The starting design is an 87-residue minibinder that lies against a thioredoxin domain-containing protein from Mortierellaceae, using its third and fourth helices and the loop between them. All structures and binding changes described here are computed predictions, and none has been checked by experiment.

Target sequence: MVRDIKSLTEFQTLIASGRKIVVHFQKSLAEPCLRFVPKFEAFSQDHEGIEFVAVDIELLPEVARGAGIEAIPTVMAYDGKRVVHWHVGGGVDDLQYLIERFD

Starting binder sequence: MYVASPEFERRLAELSPEQREAVRAFLEDQRETLEEFGVDLDNLSRESLSRLREFRQAQAPNLSYEEFRTANLIIRLAREVIEAREQ

Backbone model:
Amino acid sequence: MVRDIKSLTEFQTLIASGRKIVVHFQKSLAEPCLRFVPKFEAFSQDHEGIEFVAVDIELLPEVARGAGIEAIPTVMAYDGKRVVHWHVGGGVDDLQYLIERFD
Amino acid sequence: MYVASPEFERRLAELSPEQREAVRAFLEDQRETLEEFGVDLDNLSRESLSRLREFRQAQAPNLSYEEFRTANLIIRLAREVIEAREQ
């Protein structure tokens, strides 16, 4: 299940929790993101120990700016309140590599 | 302390006091590592920006959330200086 982040405060609280988190930075109407969304959702259902979330960079520009997002889709992994890896693009192979960077 | 170009300093002066302090503290705290990556804020160029991005990639797991955000702010300021020259 992929959670849609609604505010900067919600995002910061989630990061502060120290959980394993994978963030899809997206634009809701962009074709590469639209194609990636169902793949991201399916991937999330196979990895229950990880919180999968989506951030719309137009709705939450301060979240995107703080994360240094320069292109979409971008997927970023947080572990223990720290960024451990990220990539640009919506490839499932990249998702697998990304979660393997968790401790 | 860490030397940066006048254009970078001007953009830094436009930030909120809190952001400016965070940038200065970051540059002081990370000085040795930034030098190891060859980051040169006094002579900003596309190479300097590339070195900053390499620093961020390699050091992200060692940075707190706030430090990671500050690194991204520094990269943005550096990019803006370079882009202003290129227009």
């Amino acid at each position: 299940m992929v959670r849609d982040i609604k505010s900067l405060t919600e995002f910061q609280t989630l990061i502060a929790s120290g959980r394993k988190i994978v963030v899809h930075f997206q634009k809701s109407l962009a074709e590469p993101c639209l194609r990636f969304v169902p793949k991201f959702e399916a991937f999330s259902q196979d990895h229950e120990g990880i919180e999968f979330v989506a951030v719309d960079i137009e709705l939450l520009p301060e979240v995107a700016r703080g994360a240094g997002i320069e292109a979409i889709p971008t997927v970023m992994a947080y572990d223990g309140k720290r960024v451990v890896h990220w990539h640009v693009g919506g490839g499932v192979d990249d998702l697998q590599y990304l979660i393997e960077r968790f401790d | 302390m860490y030397v940066a170009s006048p254009e970078f300093e001007r953009r830094l002066a436009e930030l909120s006091p809190e952001q400016r302090e965070a940038v200065r503290a970051f540059l002081e705290d990370q000085r040795e590592t930034l030098e190891e990556f060859g980051v040169d804020l006094d002579n900003l160029s596309r190479e300097s920006l590339s070195r900053l991005r390499e620093f961020r990639q390699a050091q992200a797991p060692n940075l707190s959330y706030e430090e990671f955000r500050t690194a991204n702010l520094i990269i943005r300021l550096a990019r803006e200086v370079i882009e202003a020259r290129e227009q």

Target residues are labelled as such throughout, and all others belong to the binder. Helix 3 runs along a target strand, with R56 and Q57 against target W86 and A60 against target V83 and W86. N62 and L63 form backbone hydrogen bonds with target R82. On helix 4, Y65 rests on target I15 and Y78, while F68 meets target A67, M76, V83 and W86. R69, N72 and R76 face the end of a target helix, from target R65 to G68. R53 and R79 form salt bridges with target E70. Each mutant is built from and compared with the template, meaning the best design so far.

The first mutant is R56->Q + Y65->K + F68->H + R76->Q. It replaces the aromatic residues lying on target I15, Y78, M76 and their neighbours, along with the arginines touching target W86 and R65. The prediction flags a possible large loss of affinity. No reliable bound arrangement emerges. Polar groups on a hydrophobic surface are a plausible cause, but the edits cannot be judged separately.

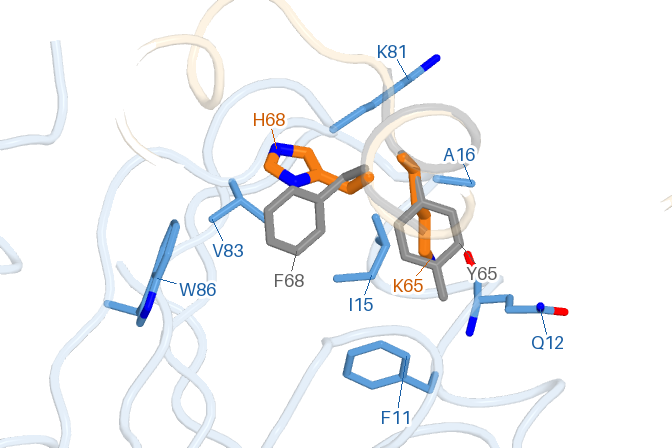
Y65->K and F68->H are overlaid on the template's pose near target I15, V83 and W86, with old side chains gray, new ones orange and target residues blue. These views use one predicted model apiece and draw its polar contacts as dashes; the description keeps to bonds found in a majority of the models.

L63->Q changes the loop residue that makes a backbone hydrogen bond to target R82. With this edit, predicted affinity falls, and the binder's placement becomes uncertain. Glutamine can make the same backbone bond, so the contact does not explain the loss. Leucine may help hold the loop in shape.

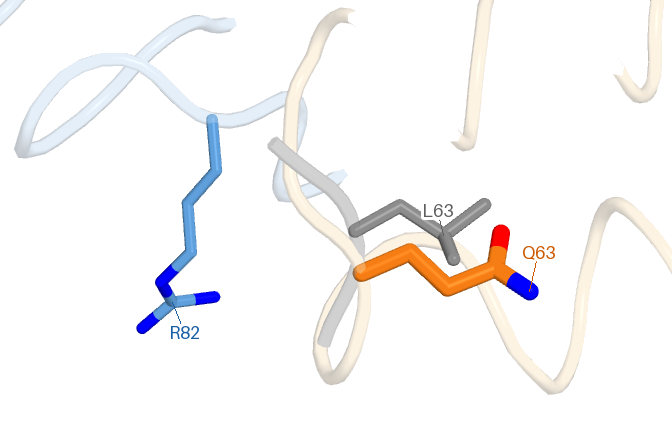
L63->Q is shown beside target R82.

R56->E + Q57->S + L63->V + N72->D alters residues resting on target W86, the loop beside target R82, and the asparagine that hydrogen-bonds to the backbone of target G66 and A67. Should these edits be made, recognition of the target is expected to deteriorate sharply. The complex cannot be modelled with confidence. Aspartate lacks asparagine's hydrogen-bond donor, which is one of several possible causes.

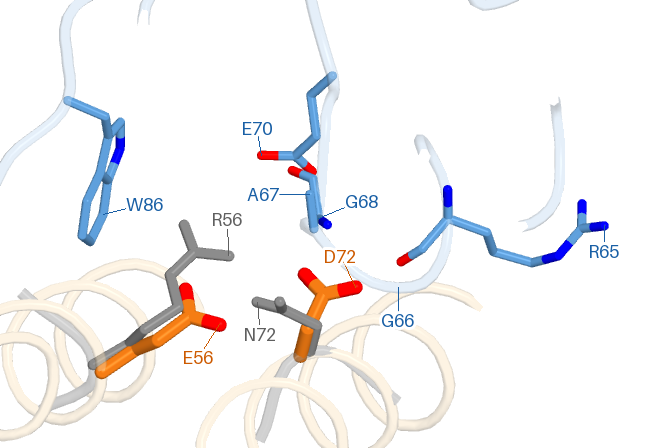
N72->D and R56->E are laid onto the template's pose with target R65 to G68, E70 and W86.

Q57->R lengthens a helix 3 side chain that lies against target W86 and gives it a positive charge. This mutant is predicted to be a much stronger binder than the template. R57 keeps the contact with target W86 and adds a hydrogen bond to that residue's backbone. Arginine probably suits the site because its long stem can lie along the tryptophan while its tip reaches the main chain. The mutant becomes the template.

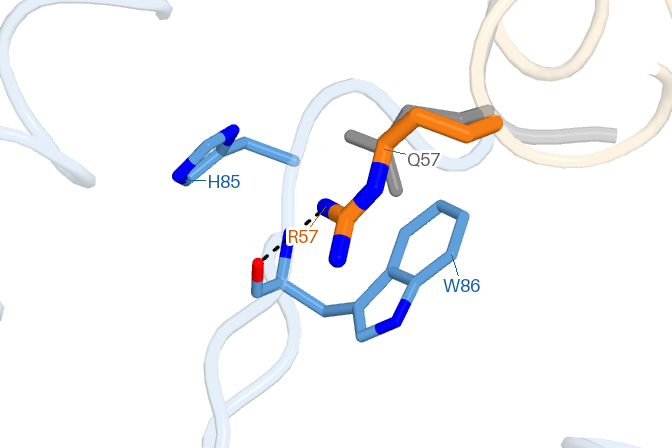
Q57->R is shown with target H85 and W86.

In R53->L + A60->M + S64->A + F68->L, the outgoing R53 pairs with target E70, S64 grazes target R82, and A60 and F68 share the surface around target V83 and W86. For this mutant, modelled binding deteriorates greatly, and no dependable pose is found. Leucine cannot keep the salt bridge, and the size changes at 60 and 68 may spoil the hydrophobic fit.

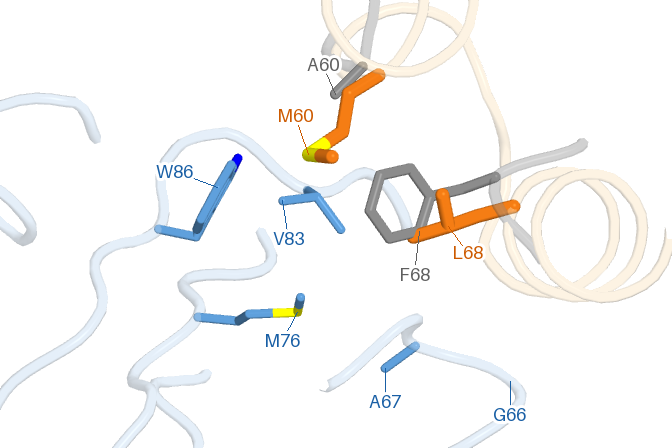
F68->L and A60->M appear among target G66, A67, M76, V83 and W86.

P61->R replaces a proline near the end of helix 3 that only brushes target R82, V83 and V84. The computed effect on target engagement is a large reduction, with the binder's position left unresolved. Such light contacts do not account for the result. Exchanging a rigid residue for a long, charged one may disturb this end of the helix in the present template.

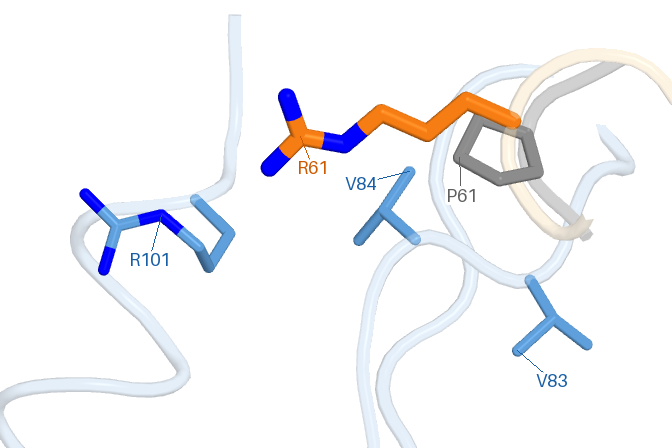
P61->R is superimposed on the template's pose near target V83, V84 and R101.

F68->R puts a charged side chain where phenylalanine contacts target A67, M76, V83 and W86. The calculation flags a possible steep drop in affinity and gives no trustworthy complex. Burying a charge among nonpolar groups is costly, and losing the ring's shape probably adds to the penalty.

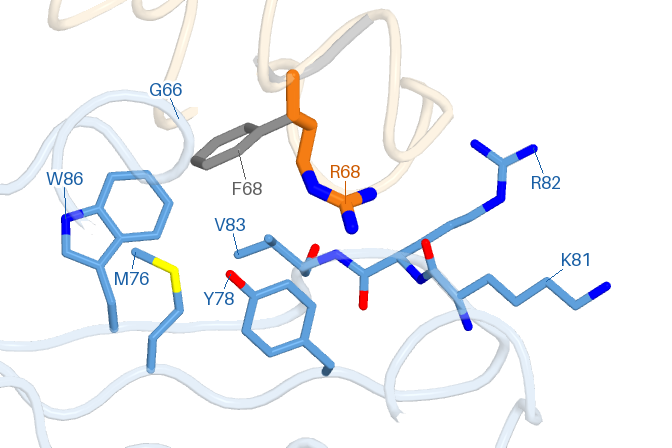
F68->R is drawn on the template's pose with target M76, Y78, V83 and W86.

R69->A shortens a helix 4 arginine that rests on target G66. With this edit, the binder's computed affinity falls. A69 still touches target G66, but Y65 loses a contact with target Q12 that it has in the template. The long side chain may therefore help position the tyrosine one helical turn away.

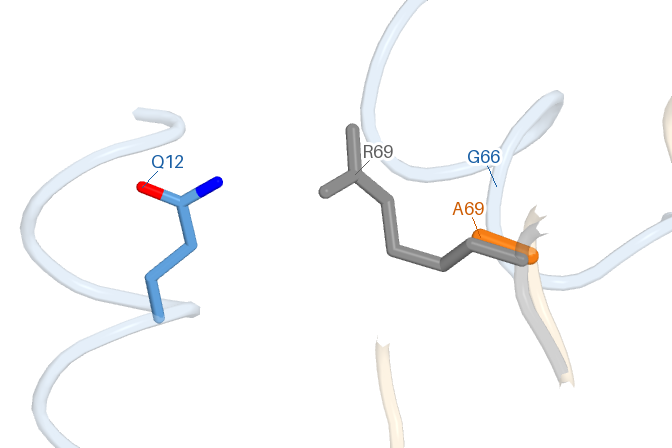
R69->A is shown with target Q12 and G66.

F68->L, now on its own, keeps a hydrophobic residue at the position facing target A67, M76, V83 and W86. Should it be made, recognition is predicted to deteriorate severely. The binder has no well-defined placement. Hydrophobicity alone appears insufficient here, perhaps because leucine lacks the reach and flat face of phenylalanine.

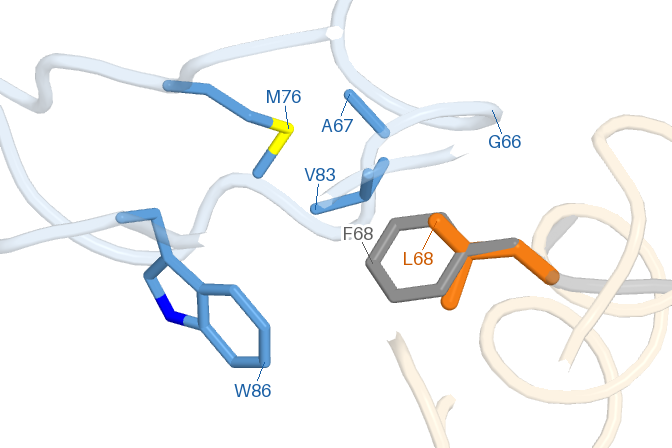
F68->L is overlaid on the template's pose among target A67, M76, V83 and W86.

A60->E + P61->Q + L63->W + Y65->H spans the turn between the helices. The original residues at 60, 61 and 63 follow the target strand from R82 to W86, and Y65 touches target Q12, I15 and Y78. The mutant is modelled as a far weaker binder than the template, without a credible bound structure. A charge beside target V83, a bulkier loop and a smaller ring at 65 could each contribute.

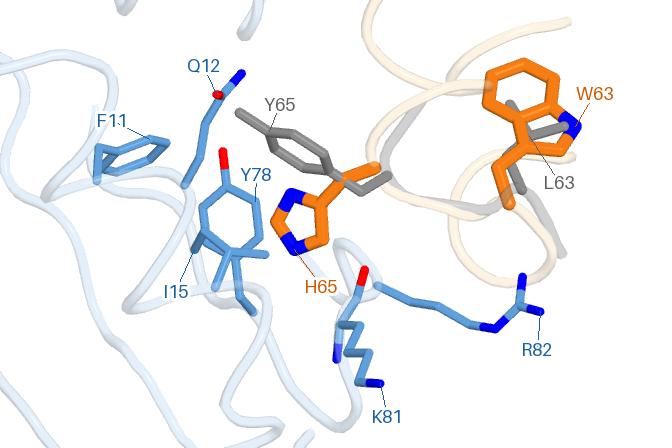
Y65->H and L63->W are placed on the template's pose near target Q12, I15, Y78 and R82.

N72->M exchanges the amide that lies on target G68 and hydrogen-bonds to the backbone of target G66 and A67. For this mutant, binding probably deteriorates a great deal, according to the prediction, and the docking is uncertain. Backbone carbonyls exposed at the end of a helix favor a hydrogen-bond donor, so methionine's lack of one is the likely reason.

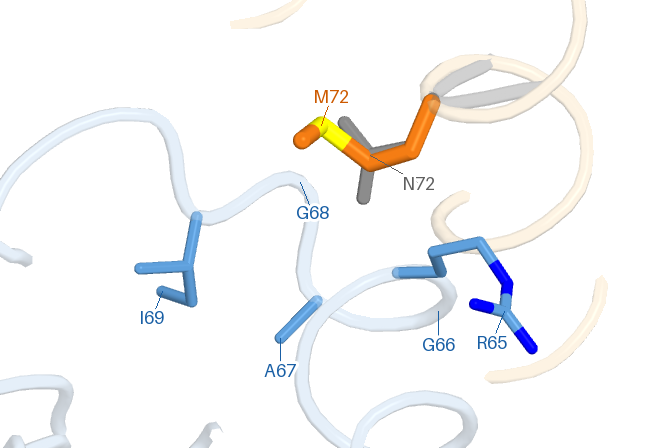
N72->M is laid onto the template's pose beside target R65 to I69.

R76->A removes an arginine that touches target R65 and brings like charges close together. Predicted target engagement is comparable to that of the template, which is retained. A76 makes no persistent contact with the target. Relief of repulsion may offset the lost packing, or the position may simply matter little.

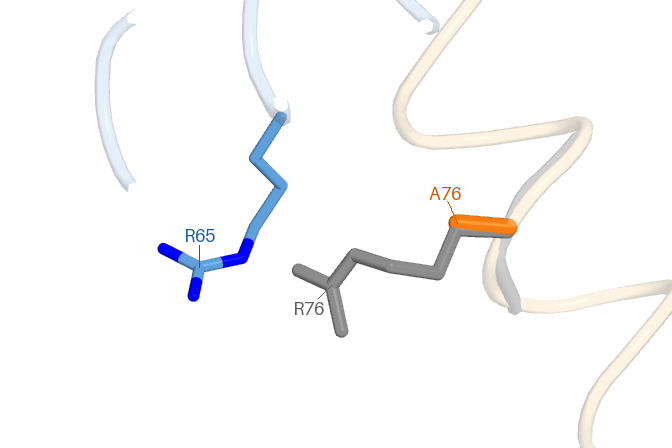
R76->A is shown next to target R65.

In P61->A + L63->Y + I75->H + R76->Q, the outgoing P61 and L63 sit by target R82, R76 touches target R65, and I75 has no lasting target contact. A possible large affinity loss is flagged in the modelling, which fails to place the binder reliably. Since position 76 tolerates alanine, suspicion falls more on the other edits, though none is isolated.

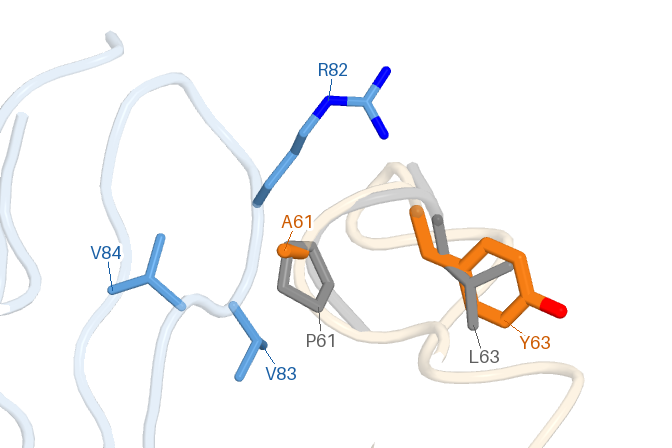
P61->A and L63->Y are superimposed on the template's pose with target R82, V83 and V84.

R53->K + P61->R + E66->D + R76->W changes a salt-bridge partner of target E70, the proline skimming target R82 to V84, a glutamate without steady target contact, and the arginine beside target R65. With these edits, predicted affinity rises, and the mutant becomes the template. K53 preserves the salt bridge, while D66 and W76 do not consistently touch the target. R61 lies against target V84 and hydrogen-bonds to the backbone of target R101, despite their like charges.

These new contacts may contribute, yet P61->R alone gives a large predicted loss. Its effect thus seems to depend on the accompanying edits in a way the contacts do not explain, and the gain belongs to the set.

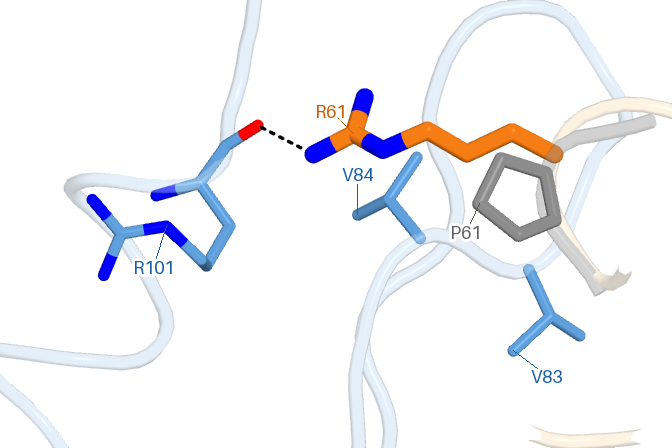
P61->R is shown with target V83, V84 and R101.

R57->Q restores the starting residue where arginine both rests on target W86 and bonds to its backbone. Should this reversal be made, recognition is expected to deteriorate. Q57 retains the packing but loses the hydrogen bond. The result supports the inference that this bond underlies arginine's advantage in both backgrounds, and R57 stays.

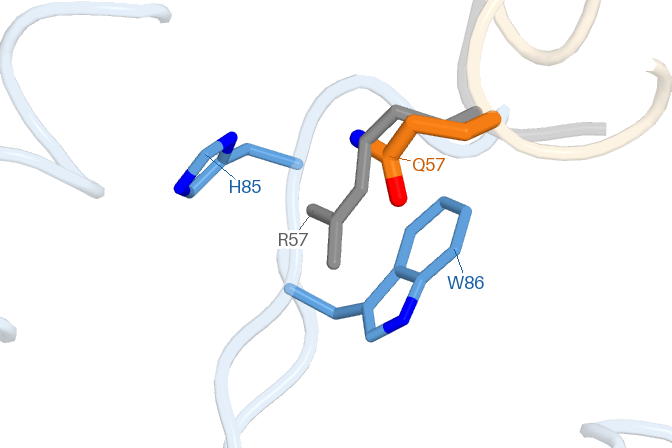
R57->Q appears beside target H85 and W86.

Y65->L substitutes a branched aliphatic side chain for the ring lying on target Q12, I15 and Y78. The mutant is computed to be a much weaker binder than the template, and its bound geometry is unclear. Leucine is probably too short to span the target helix and strand as tyrosine does, and it offers no aromatic partner for target Y78.

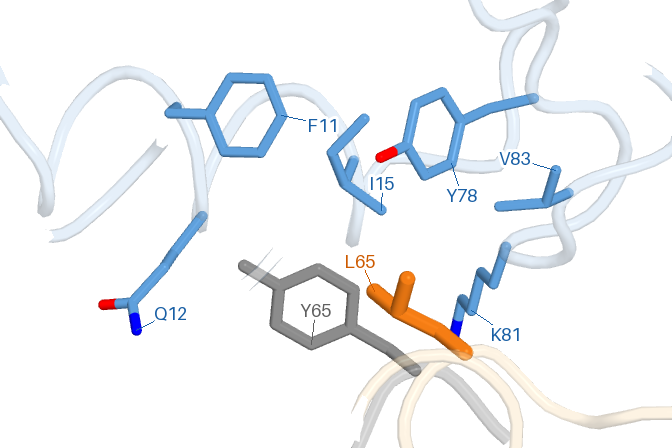
Y65->L is shown among target F11, Q12, I15 and Y78.

A60->K + S64->Q + F68->W + R69->S affects A60 on target V83, S64 at the fringe of target R82, F68 on the patch around target M76, and R69 on target G66. For this mutant, predicted binding deteriorates heavily, with no convincing pose. Lysine and tryptophan may overfill their sites, and shortening R69 may cost something as it does with alanine. Their shares cannot be separated.

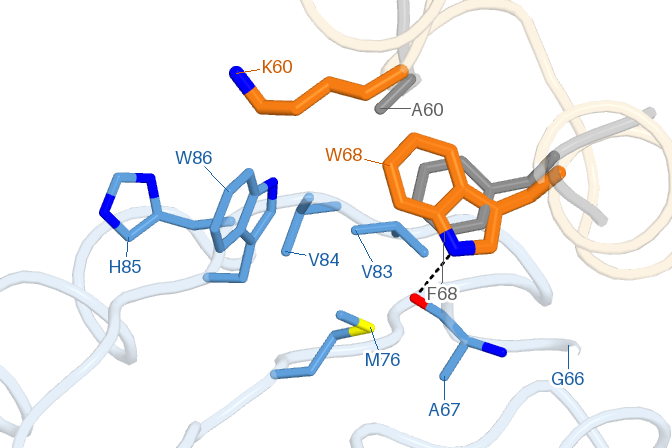
F68->W and A60->K are drawn with target A67, M76 and V83 to W86.

P17->E + K53->R + Y65->D + A71->L changes the lysine paired with target E70 and the tyrosine on target Q12, I15 and Y78. Neither P17, in helix 2, nor A71 has a stable target contact. The modelled effect is greatly reduced engagement, and the binder cannot be positioned with any certainty. A small acid at 65 is a plausible cause given the Y65->L result, although the other edits could affect the fold.

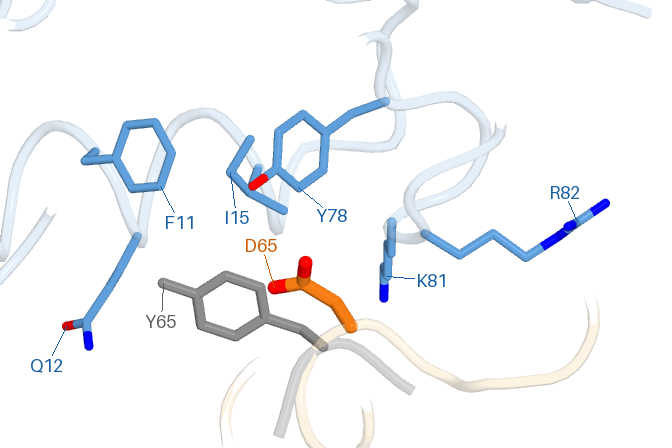
Y65->D is overlaid on the template's pose near target Q12, I15, Y78 and K81.

R56->L + R61->W + L63->Y + R69->S replaces R56 on target W86, R61 by target V84 and R101, L63 by target R82, and R69 on target G66. The prediction flags a possible major loss of affinity and yields no reliable complex. Tryptophan is unlikely to reproduce the hydrogen bond of R61, and positions 63 and 69 are each sensitive to a single edit, so several losses may add up.

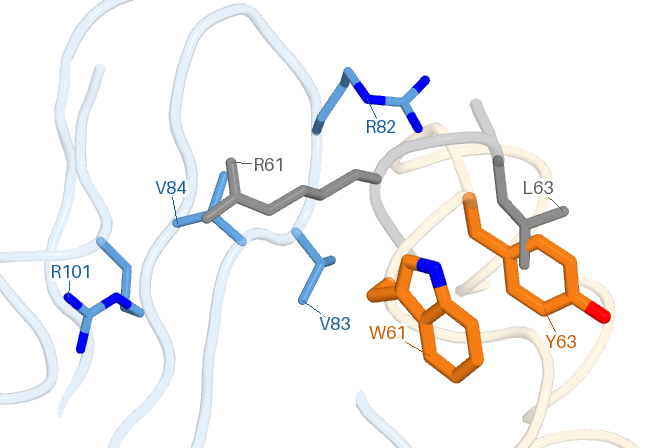
R61->W and L63->Y are laid onto the template's pose with target R82, V83, V84 and R101.

The best design overall carries R53->K + Q57->R + P61->R + E66->D + R76->W. It is predicted to bind far better than the starting design, and its interface is modelled with confidence.

Final binder sequence: MYVASPEFERRLAELSPEQREAVRAFLEDQRETLEEFGVDLDNLSRESLSRLKEFRRAQARNLSYDEFRTANLIIWLAREVIEAREQ

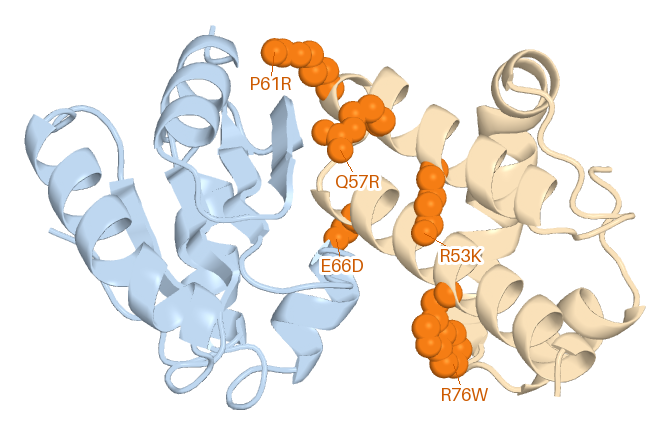
The whole final complex is shown with the target pale blue, the binder pale orange and the side chains that differ from the start as orange spheres.

For this target, the predictions favor a binder that combines well-fitted aromatic residues with hydrogen bonds to the target backbone. Phenylalanine at 68 covers target A67, M76, V83 and W86, and tyrosine at 65 covers target Q12, I15 and Y78. Asparagine at 72 supplies a short polar side chain for the backbone of target G66 and A67. Arginine at 57, the only individually isolated gain, reaches the backbone of target W86.

Around these positions, the predictions favor keeping leucine at 63 and arginine at 69. The better designs also retain a small residue at 60, arginine at 56, and positive charges at 53 and 79 for target E70, although no single edit tests these. Arginine at 61 is favored only in the company of K53, D66 and W76, while position 76 appears permissive. The changes to avoid are leucine in place of either aromatic ring, a charge at 68, a nonpolar replacement for the amide at 72, and sets of edits that disturb several of the central contacts at once.